User: A phenylalanine on a strand sits among the helices and loops of this site on small ribosomal subunit protein uS2 from Bacteroidota. The binder is a 94-residue minibinder.

Target sequence: MQTPSHKELLDAGCHFGHMKRKWNPKMSPYIFMERKGIHVIDLNRTIEGLETAAKALRQMAKSGKKIMFVGTKKQAREIISEAAKSVGMPYVTDRWLGGMMTNFSTIRQSIRKMQKIQTMLNDGSLDNITKKERLTMTRTHTKLDRVFGGMAQLNRLPNALFILDINHEHLAVAEATRLGIKTVGVVDTNSDPTKVDFAIPANDDASKSIKIITDYLVDAIKEGLAERSQNKDERAKKEETSA

Starting binder: HHIFSVEELKSLVLRYLQQGANIAKALAEAGKLPGAEEVQRQFQELFDRLVAAKTEEELDAILRELIRLVGKMVRYSPAARRLYKKLKELEAAQ

Predicted structure:
């Protein structure tokens, strides 16, 4: 995979920050200049952050680790959920509920409830319920699936989070930090970059910026998954011929 | 003929412009750059031109101006001297 060029990042608007008066001073190393009251992010730093984060995520994927994608902003939801699905990773895109990781046992109860309702609706065990009752159960499942559907594959906590806009997702950041879960975060000029393990300084509002960053990290994860699959095949062949 | 496409040249000039502006900022904060406010303003103007540039001719003009701006800093910063050399090499490749 190839890191996006400065021109590609510029065209996606990755360099646009927030208004100067809303900045976090800890973003100072990542801010290039101010134009018309808005901070401009240094794309050299963006590229460095992307490359470092991609190496970490590729290695985690190669090792079989789960990376949960987190992005609940309206313009991010579909980009983040589709990216996570494309690499078989969990995601949270509707809203982050406090305790999703720090109280994971309770969250798993909600996931089991969602799955039980789906099974009951599909297998005819509710043949005698009214049309209204069936509609109510379907609505309940839809609500649970929106919030928890991306976590359904998780039997245990993820090993890392990829977080779009660490300021917006501050609860996810706080829970990951408490639990020692590695964090990769897109940080805009209004965010504290020291709150995550791998900061990617970039515009976290423009859909093109979110897309180009997410796609690059997905490509890194795909490479790690491909390396993992190849290594498993080579071990299986060696064990077969040794026997 | 040119070693770099218009898109590649724009990316390289943007990379070097941001490096130069950061050097100017650091020298200004240390009180080591005569005329620091004007130099920083000129980097800002050059960035605006670079964002709008679409042709090789525009990028070449921007590169020449970038060389001149970085040249004002070479006696105050080893990083500026190294950047100046890279810029001259890029200019020669055009």
């Amino acid at each position: 995979m190839q890191t996006p060029s400065h021109k590609e990042l510029l065209d996606a608007g990755c360099h646009f920050g927030h208004m100067k008066r809303k900045w976090n001073p800890k973003m100072s190393p990542y801010i290039f200049m101010e134009r018309k009251g808005i901070h401009v992010i240094d794309l050299n730093r963006t590229i460095e952050g992307l490359e470092t984060a991609a190496k970490a995520l590729r290695q985690m994927a190669k090792s079989g680790k789960k990376i949960m994608f987190v992005g609940t902003k309206k313009q991010a939801r579909e980009i983040i959920s589709e990216a996570a699905k494309s690499v078989g990773m969990p995601y949270v895109t509707d809203r982050w509920l406090g305790g999703m990781m720090t109280n994971f046992s309770t969250i798993r109860q909600s996931i089991r409830k969602m799955q039980k309702i789906q099974t009951m609706l599909n297998d005819g065990s509710l043949d005698n319920i009214t049309k209204k009752e069936r509609l109510t159960m379907t609505r309940t499942h839809t609500k649970l699936d929106r919030v928890f559907g991306g976590m359904a594959q998780l039997n245990r906590l993820p090993n890392a989070l990829f977080i779009l806009d660490i300021n917006h997702e501050h609860l996810a950041v706080a829970e990951a930090t408490r639990l020692g879960i590695k964090t990769v975060g897109v940080v805009d000029t209004n965010s504290d970059p020291t709150k995550v393990d791998f900061a990617i300084p970039a515009n976290d509002d423009a859909s093109k910026s979110i897309k180009i960053i997410t796609d690059y990290l997905v490509d890194a994860i795909k490479e790690g998954l491909a390396e993992r699959s190849q290594n498993k095949d080579e071990r299986a062949k060696k064990e077969e011929t040794s026997a | 003929h040119h070693i770099f496409s218009v898109e590649e040249l724009k990316s390289l000039v943007l990379r070097y412009l941001q490096q130069g502006a950061n050097i100017a900022k650091a020298l200004a904060e240390a009180g080591k750059l005569p005329g620091a406010e004007e130099v920083q303003r000129q980097f800002q103007e050059l960035f605006d031109r670079l964002v709008a540039a679409k042709t090789e001719e525009e990028l070449d003009a921007i590169l020449r101006e970038l060389i001149r701006l970085v040249g004002k800093m070479v006696r105050y910063s080893p990083a500026a001297r190294r950047l100046y050399k890279k810029l001259k090499e890029l200019e020669a490749a055009q």

How do they fit together?

Advisor: All structures and changes in binding described here are computed, and none has been checked by experiment. That phenylalanine, target F32, meets L17, Q18 and A21 from the binder's first helix and F47 from its second. The first helix also runs past target H6, K7 and L10 and forms hydrogen bonds along target D42 to N44. The second covers target M33 and V40, and its D48 makes a salt bridge with target R35.

User: Taking each binder substitution against the best design so far, what does F47Y do?

Advisor: With F47Y, the modelled interface deteriorates sharply. Binder F47 lies against target F32, M33 and V40, a nonpolar patch where an added hydroxyl may lack room or a hydrogen-bonding partner. The mutant cannot be placed reliably, so that is an inference. F47 stays.

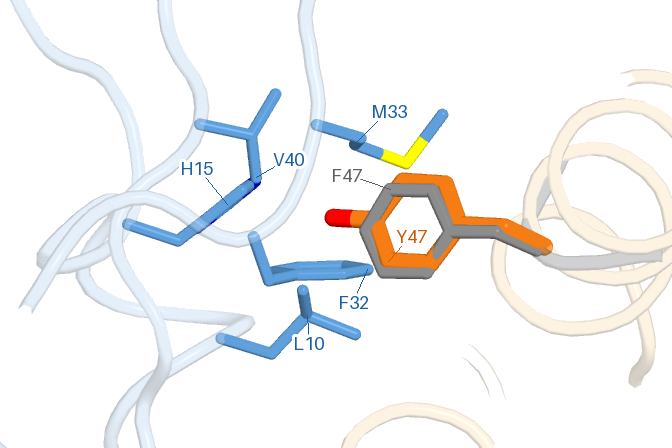
F47Y is shown with the old side chain in gray, the new one in orange, and target residues including F32, M33 and V40 in blue. Dashes in these pictures mark polar contacts in a single prediction; the discussion ignores those that don't recur across predictions.

User: What about L14I, in the first helix?

Advisor: L14I comes out ahead in the prediction and is carried forward. Both side chains touch target H6 and L10, so the contacts do not explain the gain. Isoleucine branches closer to the backbone and may fit this helical surface more snugly.

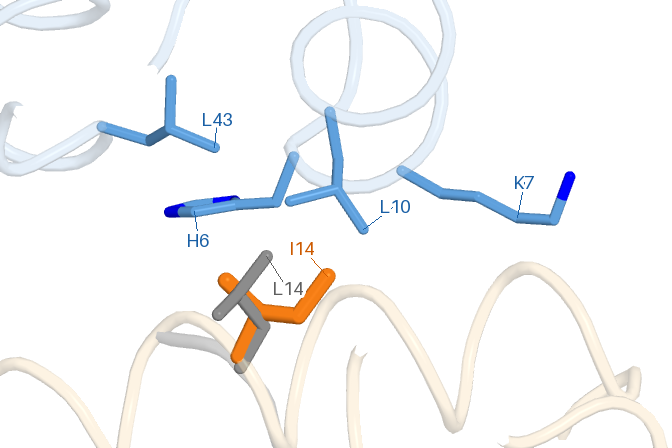
L14I is shown beside target H6, K7, L10 and L43.

User: And L17F/F47M together?

Advisor: The pair is far inferior by the score and is dropped. Binder F17 reaches target M33 as well as F32, while M47 keeps those two partners but loses target V40. Binder Q18 and K25 also gain hydrogen bonds to the target backbone. Losing the rigid ring at 47 may outweigh these additions, but the two substitutions cannot be judged separately.

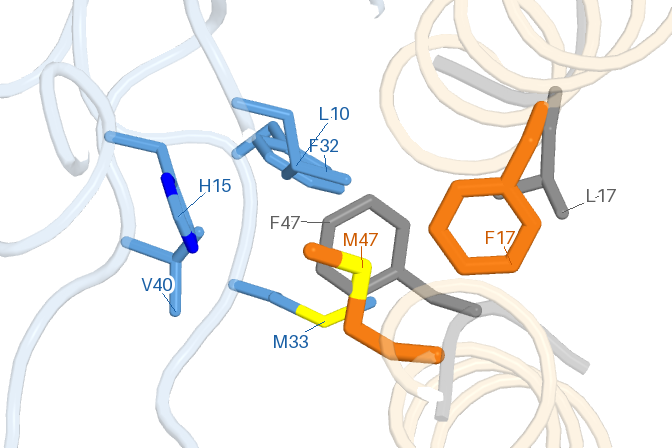
L17F/F47M appears with target L10, H15, F32, M33 and V40.

User: How does R15T fare?

Advisor: R15T falls far behind in the prediction. Binder R15 rests against target H6, and its backbone hydrogen-bonds to target N44. There is no trustworthy model of the bound mutant, but a short, branched threonine plausibly covers H6 less well and suits the first helix poorly.

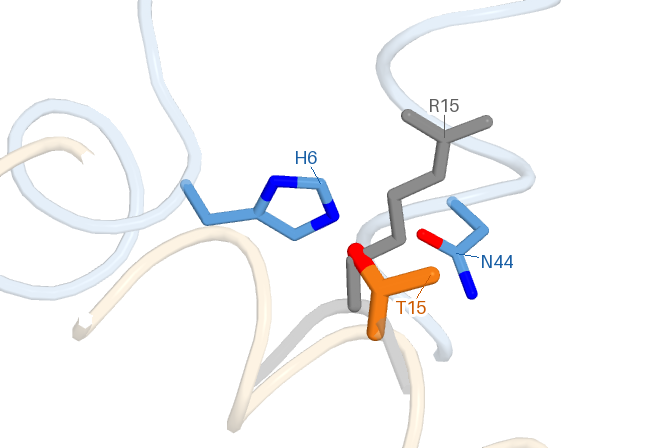
R15T is drawn with target H6 and N44.

User: What happens with S11A?

Advisor: The modelled interface deteriorates greatly. Binder S11 contacts target H6 and hydrogen-bonds to the backbone of target K7, whereas alanine only grazes target S5, H6 and K7. Since the substitution removes just a hydroxyl, that hydrogen bond is probably an important anchor.

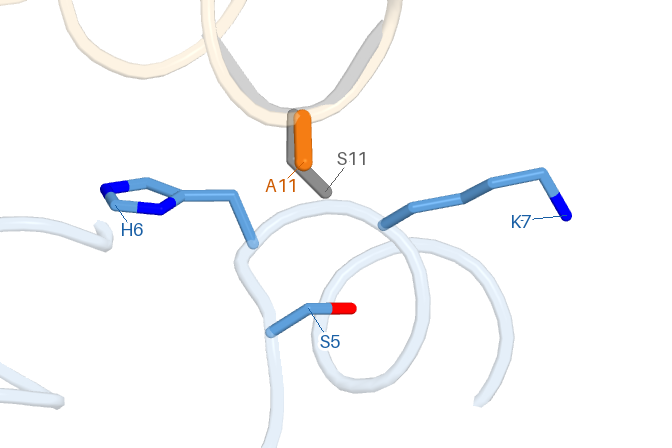
S11A appears next to target S5, H6 and K7.

User: And K25W, farther along the first helix?

Advisor: K25W is inferior by the score, so lysine stays. Binder K25 only brushes target S28 and I31. Tryptophan reaches target M33, but binder D48 loses its packing against target R35, suggesting that the large ring gains its contact at a cost to the second helix.

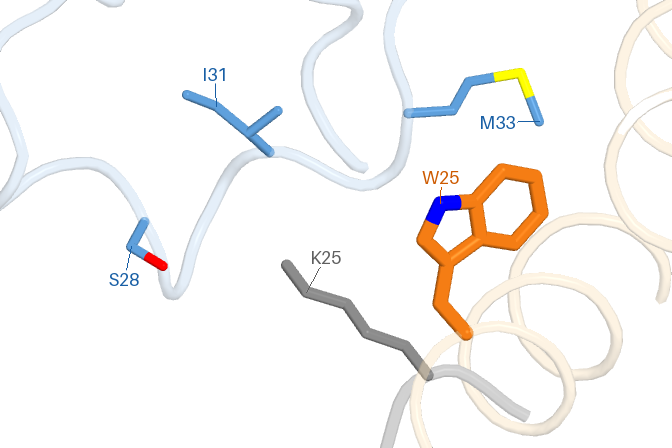
K25W is shown with target S28, I31 and M33.

User: What does E7A do near the start of that helix?

Advisor: E7A comes out about level in the prediction and is not adopted. Alanine touches target K7 just as glutamate does, so the negative charge seems to contribute little.

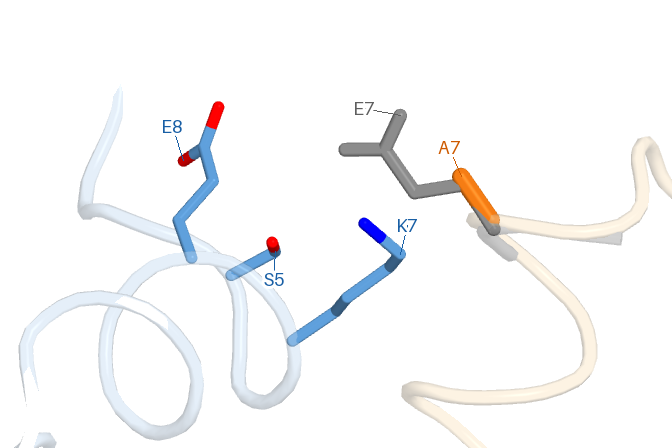
E7A is drawn beside target S5, K7 and E8.

User: And E7V?

Advisor: This mutant is far inferior by the score. Valine also touches target K7, so the contacts offer no explanation. Because alanine is tolerated, lost charge is an unlikely cause; valine's branching near the backbone may instead disturb the helix.

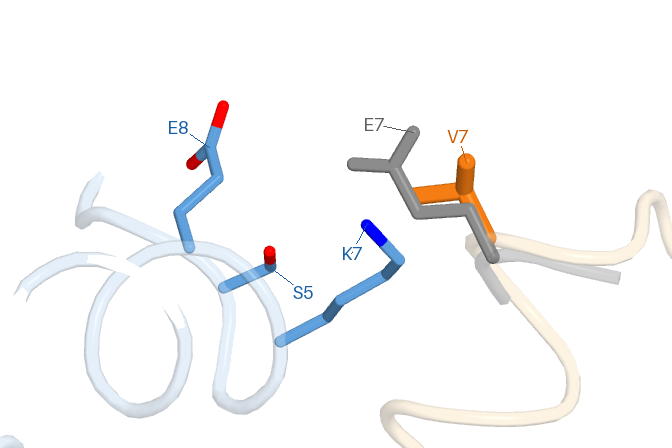
E7V is drawn beside target S5, K7 and E8.

User: How does F47L compare?

Advisor: F47L lands far behind in the prediction, with no dependable bound arrangement. Leucine is still hydrophobic, but it probably cannot span target F32, M33 and V40 as the broad, flat ring does.

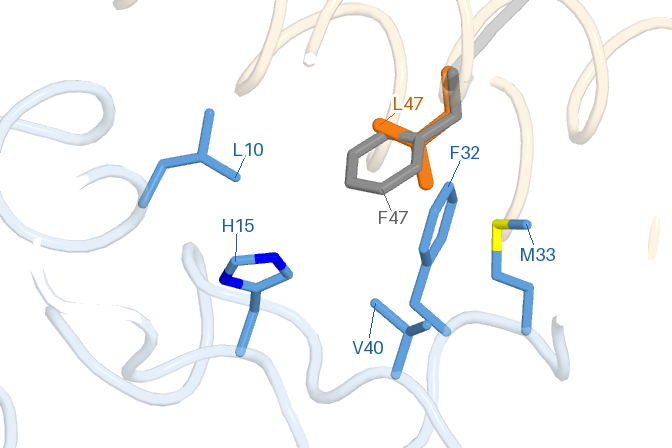
F47L is laid onto the earlier design's pose, near target F32, M33 and V40.

User: What about R15K/Q44I, one in each helix?

Advisor: The modelled interface improves, and both substitutions join L14I in the best design so far. Binder K15 preserves arginine's contact with target H6 and the backbone hydrogen bond to target N44. Binder I44 meets target M33, as glutamine does. Lysine remains long and positive, and isoleucine offers methionine a nonpolar neighbor, but neither can be credited alone.

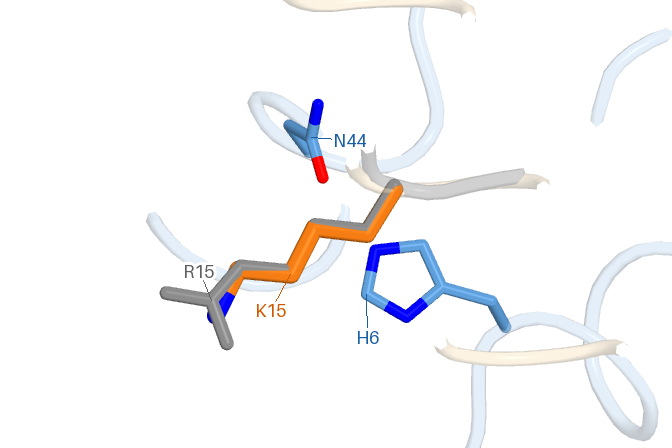
R15K, one substitution of the pair, is shown with target H6 and N44.

User: What is the result for F47V?

Advisor: By the score, F47V is far inferior, and its position on the target is uncertain. Valine is much shorter than phenylalanine and would likely leave a gap against target F32, M33 and V40.

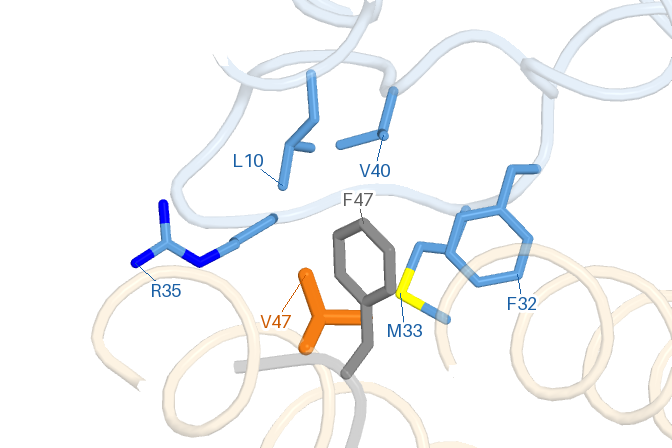
F47V appears among target L10, F32, M33, R35 and V40.

User: And Q18R, in the first helix?

Advisor: Q18R makes the modelled interface deteriorate severely. Binder Q18 lies against target F32 and D42 and hydrogen-bonds to the backbone of target L43. Arginine could in principle pair with D42, yet no credible complex emerges. It may be too long for this space, or its charge too costly to bury.

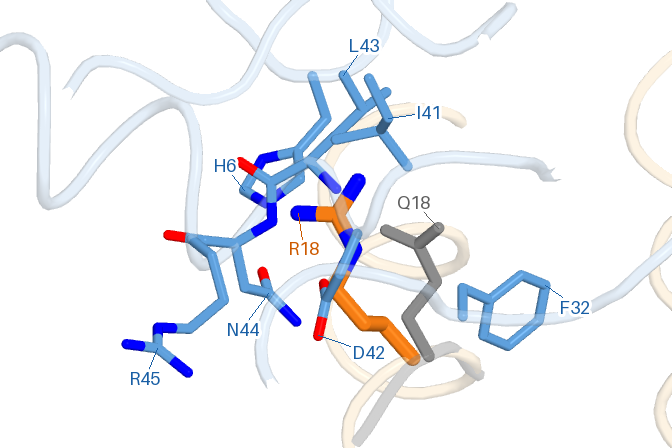
Q18R is laid onto the earlier design's pose, near target F32, D42, L43 and N44.

User: What about Q18I?

Advisor: Q18I is superior by the score and is kept. Isoleucine gives up the hydrogen bond but nestles against target F32, D42, L43 and N44. Elsewhere, binder I44 gains contact with target R35, and binder F47 with target H15. Compact nonpolar packing appears to be worth more here than glutamine's polar link.

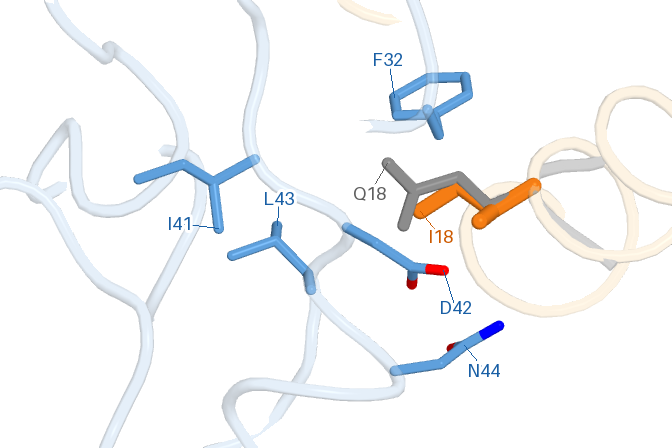
Q18I is shown with target F32, D42, L43 and N44.

User: How does I18W do?

Advisor: It comes out far behind in the prediction. Tryptophan retains target F32, D42 and L43 but loses N44. Although binder I14 gains target K7, binder S11, I44 and F47 lose their packing against target H6, R35 and H15, respectively. Such scattered losses suggest that the bulky ring shifts the whole binder.

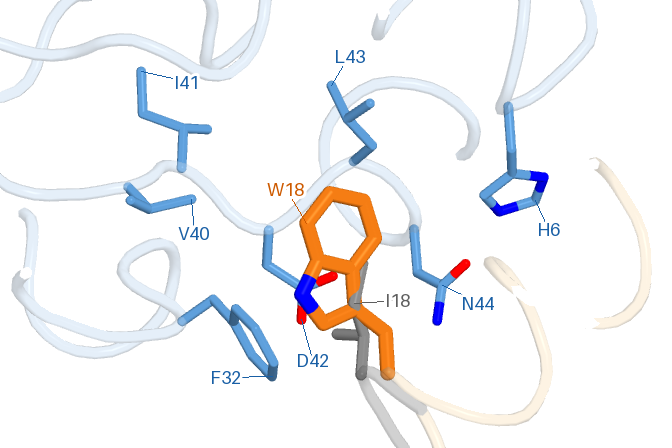
I18W appears with target residues including F32, D42, L43 and N44.

User: And I18V?

Advisor: With I18V the modelled interface deteriorates, so isoleucine stays. Valine still meets target F32, D42 and N44 but no longer reaches L43. The one extra carbon of isoleucine probably completes the fit.

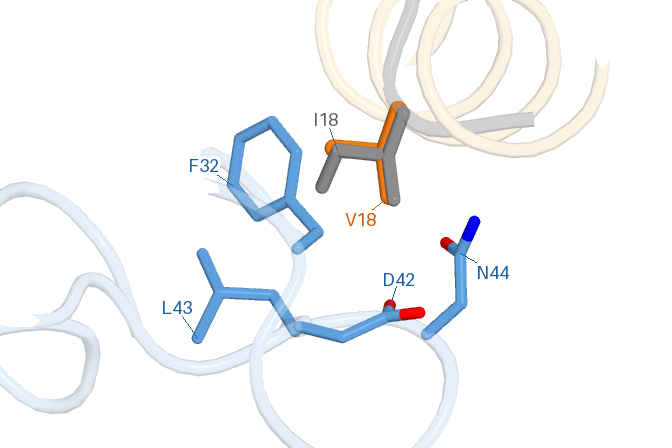
I18V is drawn against target F32, D42, L43 and N44.

User: What does E7D change?

Advisor: E7D is roughly equal by the score, and glutamate is retained. Aspartate keeps the contact with target K7 and adds a salt bridge to it. Charge pairs must compete with water, which may be why this one brings no clear benefit.

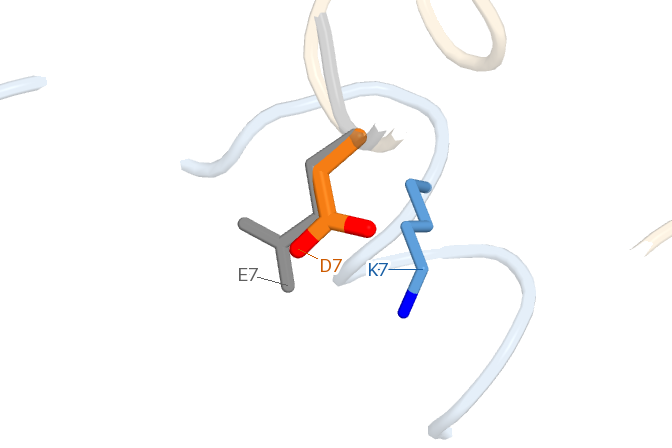
E7D is shown next to target K7.

User: And I44G, in the second helix?

Advisor: I44G comes out ahead in the prediction and is carried forward. Binder I44 leans on target M33 and R35, which glycine hardly reaches, while binder K25 gains a hydrogen bond to the backbone of target I31. Glycine usually destabilizes a helix, but removing the side chain may let the binder settle more favorably against the target.

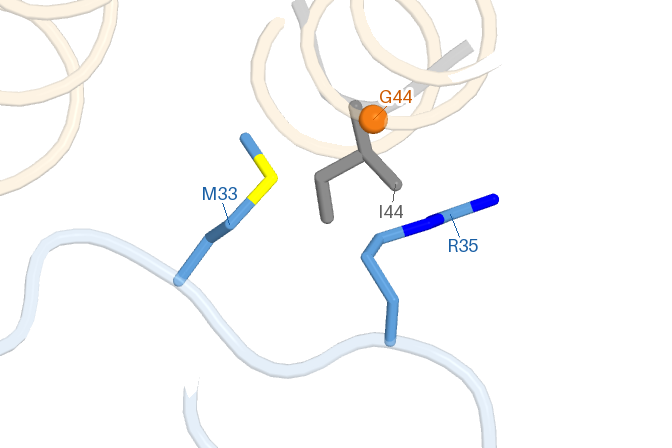
I44G appears with target M33 and R35.

User: Which design is best overall?

Advisor: It carries L14I/R15K/Q18I/Q44G relative to the start. It is far superior to that design by the score, and its interface is predicted with confidence.

Final binder: HHIFSVEELKSLVIKYLIQGANIAKALAEAGKLPGAEEVQRQFGELFDRLVAAKTEEELDAILRELIRLVGKMVRYSPAARRLYKKLKELEAAQ

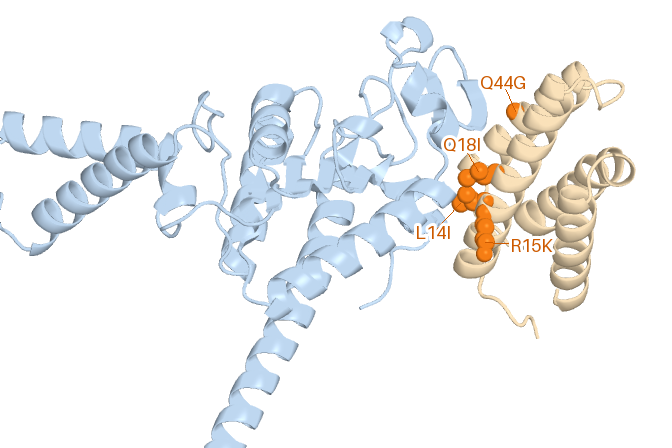
The whole final complex is shown with the target in pale blue, the binder in pale orange, and side chains that differ from the start as orange spheres.

User: What does this target want from a binder?

Advisor: The predictions favor a closely fitted hydrophobic center around target F32. Binder position 47 calls for phenylalanine, which in the final design touches target L10, H15, F32, M33 and V40; tyrosine, leucine and valine all greatly weaken predicted binding. Position 18 favors isoleucine, with valine apparently too small and tryptophan and arginine too large. Isoleucine is also preferred to leucine at 14, against target H6 and L10.

Around that center, the predictions favor serine at binder position 11 for its hydrogen bond to the target backbone, and a long side chain such as lysine or arginine over threonine at 15. The final model also retains the links from binder N22 to target D42 and from binder D48 to target R35, though no substitution tests them.

Elsewhere, added contact need not raise predicted affinity. Glycine is preferred to isoleucine at binder position 44, and position 7 accepts glutamate, aspartate or alanine about equally. The side chains to avoid at these edges are valine at 7 and tryptophan at 25.